Client: I have an antibody Fv designed against the basal-body rod modification protein FlgD from Planctomycetaceae. How does it sit?

Target: MAVDGIGGSSSTGGTSAVDVVDPDKVGFNGLTAESFMKLLITELQNQDPTEPLGNEQLLAQISSMRELQSNIELSDTLKAITTGQSLTQAAGLIGKEVEGQEGQQNPVAGVVERAFVRDGKSYVGIGAFELPVSAITSVQEPASV

Starting Fv: VH: DVQLQESGPSLVKPSQTLSLTCSVTGDSTRLYQWSWIRKFPGNRLEYMGYVFKSGKENYNPSLKSRISITRDTSKNQYYLDLNSVTTEDTATYYCANLTYFYWGQGTLVTVSA VL: DIVLTQSPATLSVTPGNSVSLSCRASQSIDSRLHWYQQKSHESPRLLIKYASTLESGIPSRFSGSGSGTDFTLSINSVETEDFGMYFCQQSFQQLVTFGGGTKLEIK

Predicted structure:
Amino acid sequence: MAVDGIGGSSSTGGTSAVDVVDPDKVGFNGLTAESFMKLLITELQNQDPTEPLGNEQLLAQISSMRELQSNIELSDTLKAITTGQSLTQAAGLIGKEVEGQEGQQNPVAGVVERAFVRDGKSYVGIGAFELPVSAITSVQEPASV
Amino acid sequence: DVQLQESGPSLVKPSQTLSLTCSVTGDSTRLYQWSWIRKFPGNRLEYMGYVFKSGKENYNPSLKSRISITRDTSKNQYYLDLNSVTTEDTATYYCANLTYFYWGQGTLVTVSA
Amino acid sequence: DIVLTQSPATLSVTPGNSVSLSCRASQSIDSRLHWYQQKSHESPRLLIKYASTLESGIPSRFSGSGSGTDFTLSINSVETEDFGMYFCQQSFQQLVTFGGGTKLEIK
């Protein structure tokens, strides 16, 4: 029984007080980590002893950006874990009789032949049809064999 | 093997109900869904709808006001009723299981006065 | 509904030559497209499932390709037994649809 592979999804994110661009390929959304470190180092090297409050605000904003980045990374990790658990559940259904309905669309019934993930959801394949695992309403052992 | 066979009248008058039976024989224990498809004289195929072994059903929206697909699990038979037919309903009617690509032989139904 | 557009409507070919038949979907259906052959007075016969997988018992001169919206059925060295109607069918939606068909006829 063949299983079609499905690519994962990725999330983009990041926000900062300095929002130069909204790209999905660099760390702080338009600034590379290397560029940001150069800016920070330059600021520390040119610090005016009479204006220490500016550095405290900069550090607070850096901390907020790191916290946001960490929250984004945590969310991505939780999605990956949830997807992996869903695929394991779907793979356990291979060979079982299932019935289900996705939303308002037509119900599907039959013996599961494959399991896969699409767009973060786990699916089972029944001949020419596909059914999300979340839409399955009954599971039982097939009668023959 | 699984075998599907359509039966019913070959001639139906306009405004009447077209009623067909699909009889299923052989090892059908893994088959849960039965469809009706028709082929018009111009070789266009139209999916009409299906019924599950459980009795759940769904229909092509273009036919939804006129079509009923039902089943009798004790006889392993599946039925098509198409109301208020016109000459445009003249076609070869097939029952099928499209989950595993089983097709009946088809039965030509002519709608004419 | 997903509309499947087959072209050409009719294809005339001399036996021994190769042909390609097109099926285009109105939206992406991944690889959930199947090809059937239907000769006069016969039921549709499955040739290719899931865009490119040859059904057991079908001669290797048949092949399928494509994904997304554009699909092709190819027949290498057409034989006289290959003449008839060819249909594509999608199974991406739970209420399936068929293409309008391509008639393959002797030139």

Consultant: Every structure and effect here is a prediction, with no binding measurements behind it. Numbering is sequential along each chain.

The Fv lies across target strands and the loop at Gly127 and Ala128. Heavy Tyr32, Tyr50 and Phe52 cover target Glu97 and the stretch from Asn106 to Gly110, while heavy Lys56 pairs with target Glu99. Heavy Thr99, light Tyr50 and light Ser91 hydrogen-bond to the loop's backbone. This design is our reference until a variant outperforms it.

Client: What do light p.Asp30Glu, p.Arg32His, p.Tyr50Trp and p.Ser91Trp do together?

Consultant: Predicted binding is essentially unchanged. The pose shifts, and light positions 30 and 32 lose their salt bridges to target Arg118 and Glu130. Both tryptophans meet target Phe129, and heavy Lys53 pairs with target Glu97, so gains may offset losses.

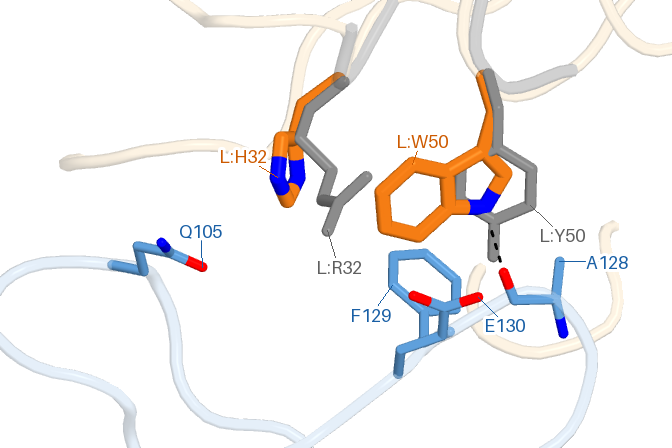
Light p.Tyr50Trp and p.Arg32His near target Gln105, Ala128, Phe129 and Glu130, with the old binder laid onto the new pose (old side chains gray, new orange, target blue). Only one of the repeated predictions is pictured each time, with dashes for its possible hydrogen bonds; the discussion ignores those that don't recur across predictions.

Client: And heavy p.Lys56Val with p.Thr99Met?

Consultant: Predicted affinity stays about level. Heavy Val56 gives up the salt bridge to target Glu99, which suggests it is dispensable. Heavy Met99 keeps the bond to target Ala128, a backbone interaction that needs no threonine side chain.

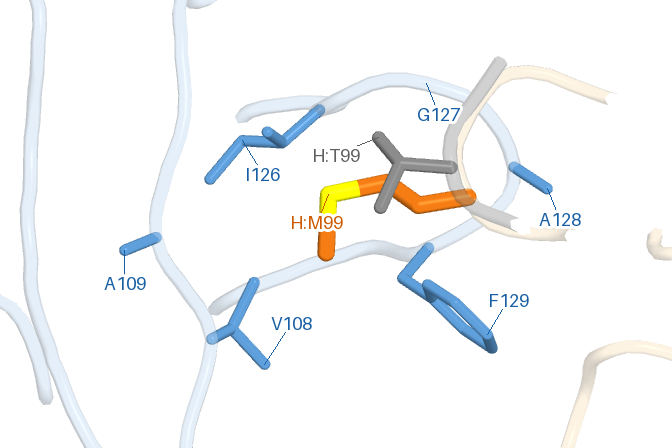
Heavy p.Thr99Met beside target Ile126, Gly127, Ala128 and Phe129.

Client: What about heavy p.Tyr100Asn with light p.Arg32Tyr?

Consultant: The modelled interface deteriorates sharply. In the reference, heavy Tyr100 rests against and hydrogen-bonds to target Glu113, and light Arg32 pairs with target Glu130. Asparagine is shorter and tyrosine uncharged, so either could matter, but the variant has no reliable pose to inspect.

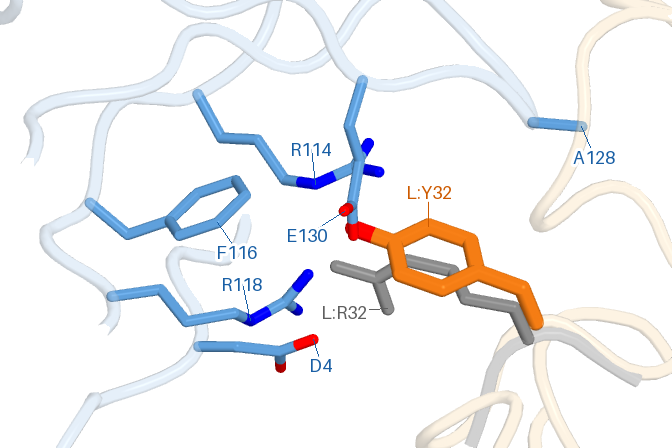
Light p.Arg32Tyr laid onto the earlier pose, near target Arg114, Arg118 and Glu130.

Client: How does heavy p.Tyr32Phe fare with light p.Gln94His?

Consultant: Predicted binding holds roughly steady. Heavy Phe32 still covers target Glu97 and Gly110 and adds Ala109 and Val111, so the ring may suffice here. In a shifted pose, light His94 trades target Asn106 and Val108 for a backbone bond to Gln104, and light Arg32 leaves target Glu130.

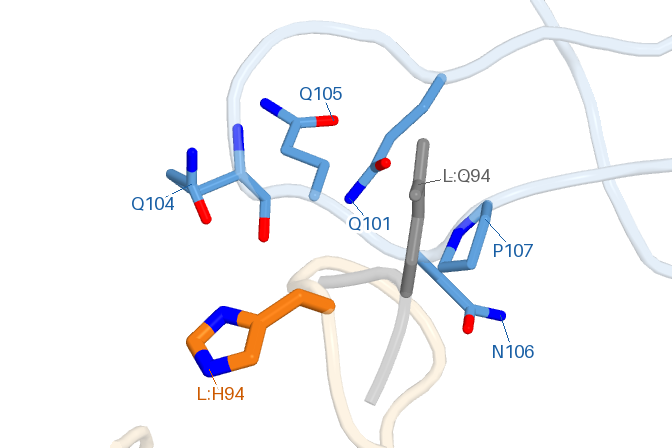
Light p.Gln94His near target Gln104, Gln105 and Asn106, with the old binder laid onto the new pose.

Client: Heavy p.Phe101Leu with light p.Leu95Ala?

Consultant: There is little change in predicted affinity. Heavy Leu101 touches target Ala128 as phenylalanine does, so an aromatic ring seems optional. Light Ala95 loses only a marginal contact with target Asn106. Elsewhere some hydrogen bonds disappear, while light Arg32 pairs with target Glu102.

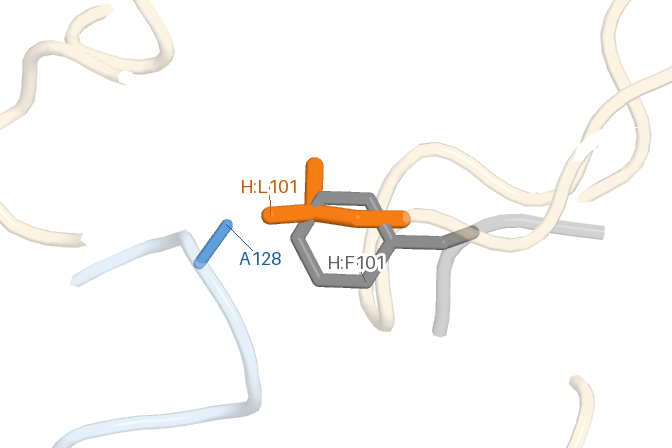
Heavy p.Phe101Leu beside target Ala128.

Client: What happens with heavy p.Ser54Leu and light p.His34Phe?

Consultant: The pair is predicted to impair binding. Heavy Ser54 only grazes target Glu99, and light His34 target Ala128, so their contacts explain little. Hydrophobic replacements may suit these edges poorly, but the variant's placement is too uncertain to tell.

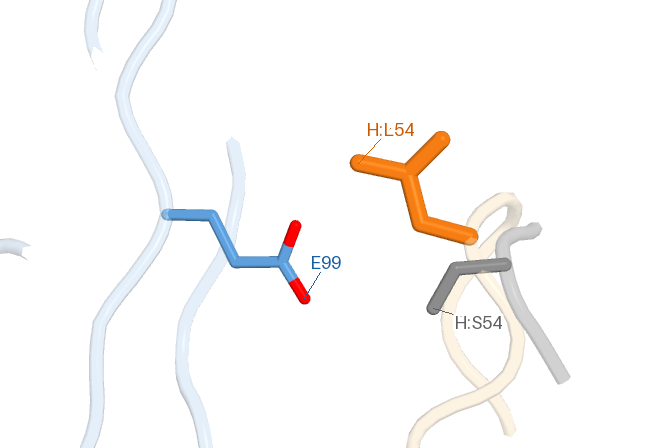
Heavy p.Ser54Leu laid onto the earlier pose, beside target Glu99.

Client: And heavy p.Tyr50Ser with light p.Gln94Lys?

Consultant: Predicted affinity decreases. Both original residues lie against target Asn106, and heavy Tyr50 also hydrogen-bonds to the backbone of target Pro107. Serine probably cannot reach that far, and lysine adds a charge, though no dependable pose emerges to test either idea.

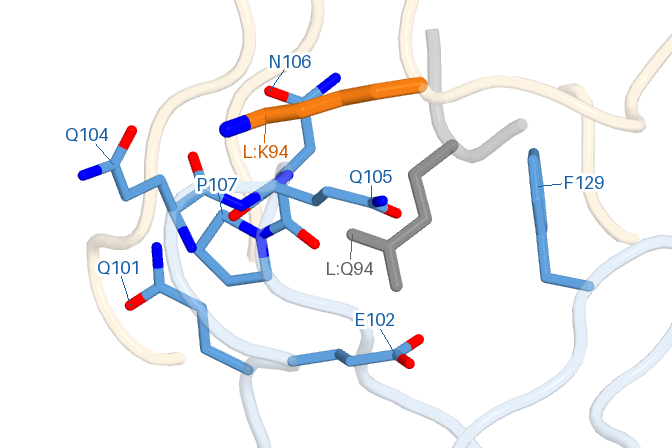
Light p.Gln94Lys laid onto the earlier pose, near target Gln105, Asn106 and Pro107.

Client: What of heavy p.Tyr32Lys with p.Phe52Trp?

Consultant: Predicted binding is reduced, and the binding mode becomes uncertain. Lysine might pair with target Glu97, but it removes the flat ring over target Gly110. Tryptophan may crowd target Pro107, Val108 and Ala109, where heavy Phe52 sits.

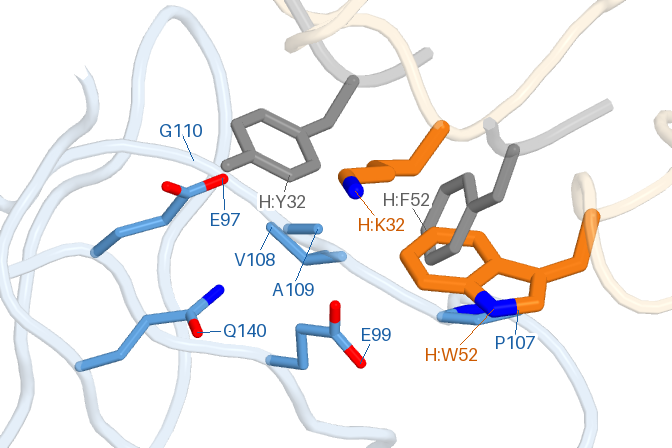
Heavy p.Tyr32Lys and p.Phe52Trp with target Glu97, Pro107, Val108, Ala109 and Gly110.

Client: At the same positions, heavy p.Tyr32Ile with p.Phe52Gly?

Consultant: Predicted affinity decreases steeply, again without a trustworthy pose. Glycine leaves no side chain to cover target Pro107 through Ala109, and branched isoleucine is a poor mimic of a ring. Lost hydrophobic contact is a plausible cause.

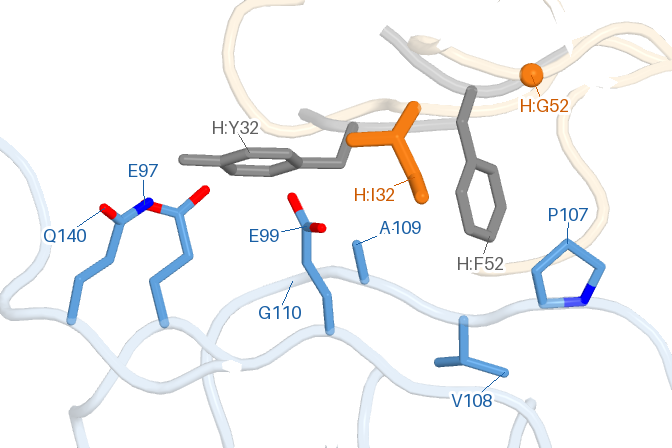
Heavy p.Tyr32Ile and p.Phe52Gly with target Glu97, Pro107, Val108, Ala109 and Gly110.

Client: How about heavy p.Arg30Lys with p.Lys56Arg?

Consultant: Predicted binding is about the same. Heavy Arg56 keeps the salt bridge to target Glu99, hydrogen-bonds to Gln101 and lies along Pro107. Heavy Lys30 loses a faint contact with target Glu113. The added contacts bring no net gain in this pairing.

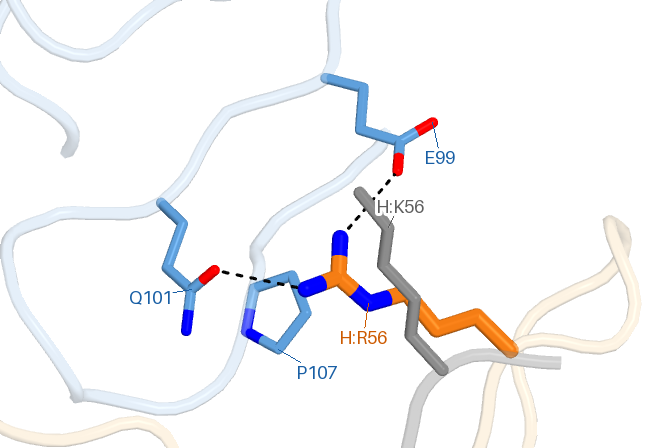
Heavy p.Lys56Arg with target Glu99, Gln101 and Pro107.

Client: Take heavy p.Arg30Phe, p.Tyr50His and p.Leu98Gln, plus light p.Leu95Val.

Consultant: This set is predicted to impair binding severely, and it yields no credible pose. Of the residues replaced, only heavy Tyr50 makes substantial contact, at target Asn106 and Pro107. Histidine's shorter reach is a suspect, but the other substitutions may contribute.

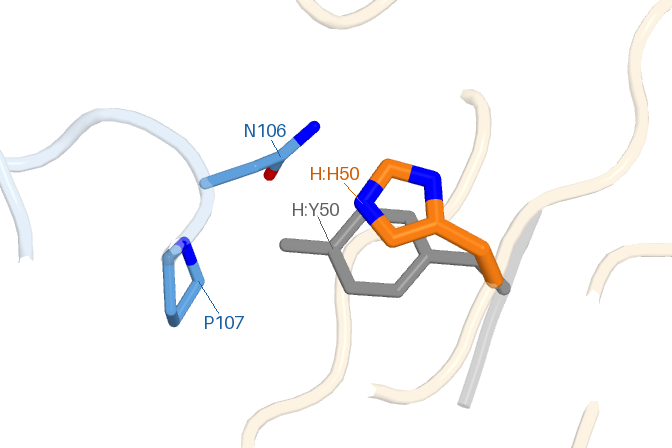
Heavy p.Tyr50His laid onto the earlier pose, beside target Asn106 and Pro107.

Client: What do heavy p.Phe52Leu and p.Lys56Leu give?

Consultant: The modelled interface improves, and this variant becomes the reference. Heavy Leu52 covers target Pro107, Val108 and Ala109 just as phenylalanine does. Heavy Leu56 surrenders the salt bridge, but heavy Ser54 now hydrogen-bonds to target Glu99. Leucine may fit the nonpolar patch more comfortably, although neither substitution can take sole credit.

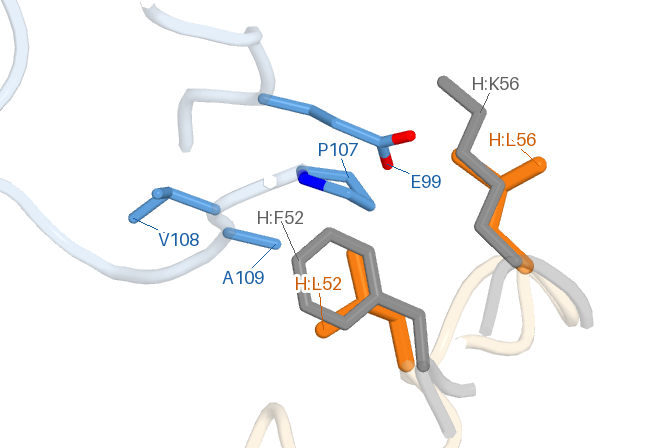
Heavy p.Phe52Leu and p.Lys56Leu with target Glu99, Pro107, Val108 and Ala109.

Client: From there, heavy p.Leu56Arg with light p.Gln93Arg?

Consultant: Predicted affinity increases, so both carry forward into the new reference. Where leucine only brushes the surface, heavy Arg56 pairs with target Glu99, hydrogen-bonds to Gln101 and rests on Pro107. Light Arg93 makes no lasting contact. That points to heavy Arg56, though the same contacts bring no gain in the earlier variant with heavy Lys30 and Phe52, so context may matter.

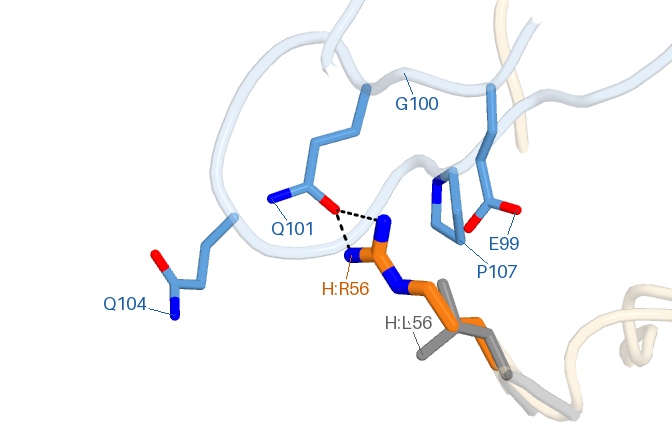
Heavy p.Leu56Arg with target Glu99, Gln101 and Pro107.

Client: What about heavy p.Tyr32Trp, p.Gln33Ile and p.Tyr100Asp with light p.Ser91Gly?

Consultant: Predicted binding is greatly reduced, with no convincing pose. In this reference, heavy Tyr32 hydrogen-bonds to target Glu97, heavy Tyr100 to target Glu113, and light Ser91 to the target Ala128 backbone. All are put at risk, and aspartate could repel target Glu113. Both variants replacing heavy Tyr100 fare badly, though neither isolates it.

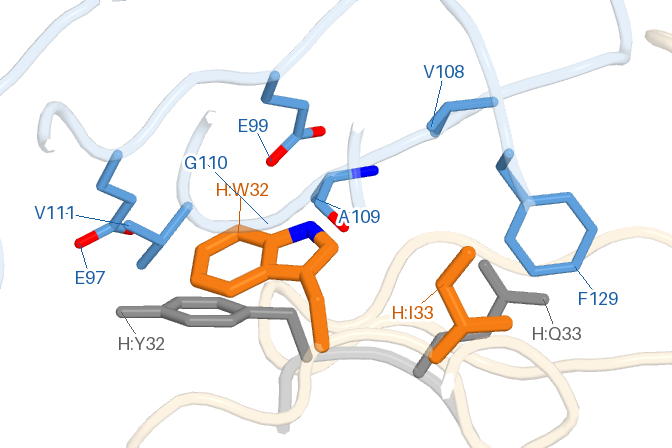
Heavy p.Tyr32Trp and p.Gln33Ile laid onto the earlier pose, near target Glu97, Ala109, Gly110 and Phe129.

Client: And heavy p.Leu52Ile with p.Arg56Asn?

Consultant: Predicted affinity hardly moves, so the reference stands. Heavy Ile52 keeps most of the patch but loses target Val108. Heavy Asn56 hydrogen-bonds to target Glu99 and still touches Pro107, while heavy Lys53 pairs with target Glu97. A neutral polar residue can apparently serve at heavy 56.

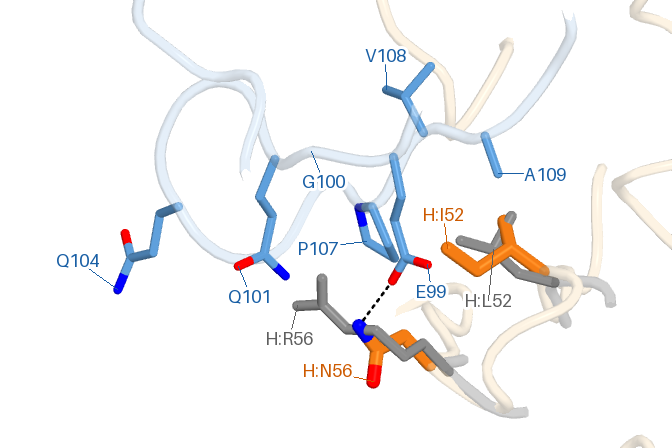
Heavy p.Leu52Ile and p.Arg56Asn with target Glu99, Gln101, Pro107, Val108 and Ala109.

Client: How do light p.Arg32Tyr, p.Phe92Trp, p.Gln94Ala and p.Leu95Phe fare?

Consultant: They are predicted to improve binding, and all enter the reference. Light Arg32 pairs with target Glu130 but sits near the like-charged Arg114. Tyrosine hydrogen-bonds to both and touches target Ala128, plausibly relieving repulsion. Light Trp92 lies against target Arg118, which phenylalanine only skims, and a large ring suits that cation. Light Ala94 stays on target Phe129 and makes a backbone bond to Glu102, while light Phe95 contributes little contact.

The credit cannot be divided. Still, since p.Arg32Tyr is tolerated here, heavy p.Tyr100Asn looks the likelier cause of their earlier joint loss.

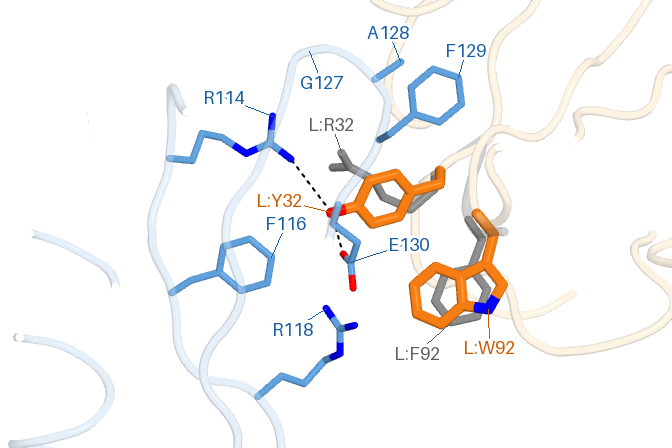
Light p.Arg32Tyr and p.Phe92Trp with target Arg114, Arg118, Ala128 and Glu130.

Client: What about heavy p.Arg30Leu, p.Tyr32Leu and p.Tyr50Arg with light p.Phe95Met?

Consultant: The modelled interface deteriorates markedly. Heavy Leu30 exchanges the reference's salt bridge with target Glu113 for contact with Val111. Heavy Leu32 loses target Val111 and the hydrogen bond to Glu97. Heavy Arg50 keeps the bond to target Pro107's backbone but rests on Asn106 instead, which light Met95 also touches. The lost bonds to glutamates may outweigh the new contacts.

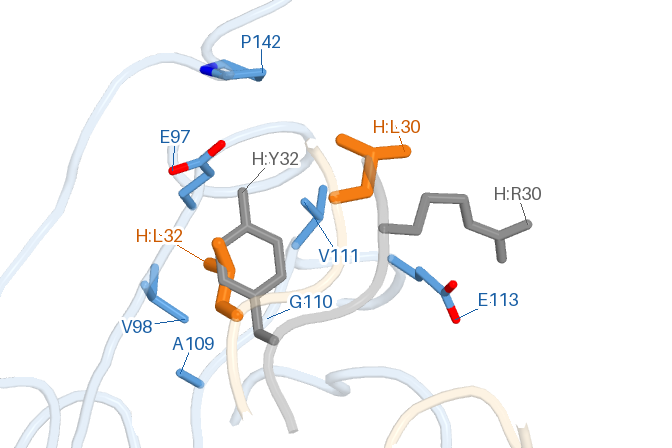
Heavy p.Tyr32Leu and p.Arg30Leu with target Glu97, Gly110, Val111 and Glu113.

Client: Which design comes out best overall?

Consultant: The one carrying heavy p.Phe52Leu and p.Lys56Arg with light p.Arg32Tyr, p.Phe92Trp, p.Gln93Arg, p.Gln94Ala and p.Leu95Phe. Its predicted binding is much improved over the start, and its interface is modelled with confidence.

Final Fv: VH: DVQLQESGPSLVKPSQTLSLTCSVTGDSTRLYQWSWIRKFPGNRLEYMGYVLKSGRENYNPSLKSRISITRDTSKNQYYLDLNSVTTEDTATYYCANLTYFYWGQGTLVTVSA VL: DIVLTQSPATLSVTPGNSVSLSCRASQSIDSYLHWYQQKSHESPRLLIKYASTLESGIPSRFSGSGSGTDFTLSINSVETEDFGMYFCQQSWRAFVTFGGGTKLEIK

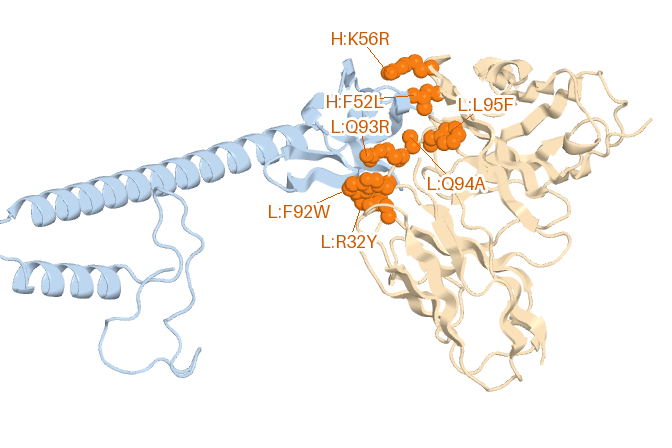
The final complex, with target pale blue, binder pale orange and side chains differing from the start as orange spheres.

Client: So what does this target want from a binder?

Consultant: The predictions favor covering target Pro107 through Val111 with tyrosine at heavy 50, tyrosine or phenylalanine at heavy 32, and leucine or isoleucine at heavy 52. The target's acidic residues suit polar partners: heavy Ser54 and Arg56 or Asn56 for Glu99, and heavy Arg30 and Tyr100 for Glu113.

Around target Ala128 and Phe129, the preferred design retains hydrogen bonds to the backbone from heavy Thr99, light Tyr50 and light Ser91. It places neutral light Tyr32 between target Arg114 and Glu130, and light Trp92 against target Arg118.

The predictions argue against replacing heavy Tyr50 or Tyr100, putting a nonaromatic residue or tryptophan at heavy 32, and using glycine or tryptophan at heavy 52. Each warning rests on combined substitutions, so the individual effects remain inferred.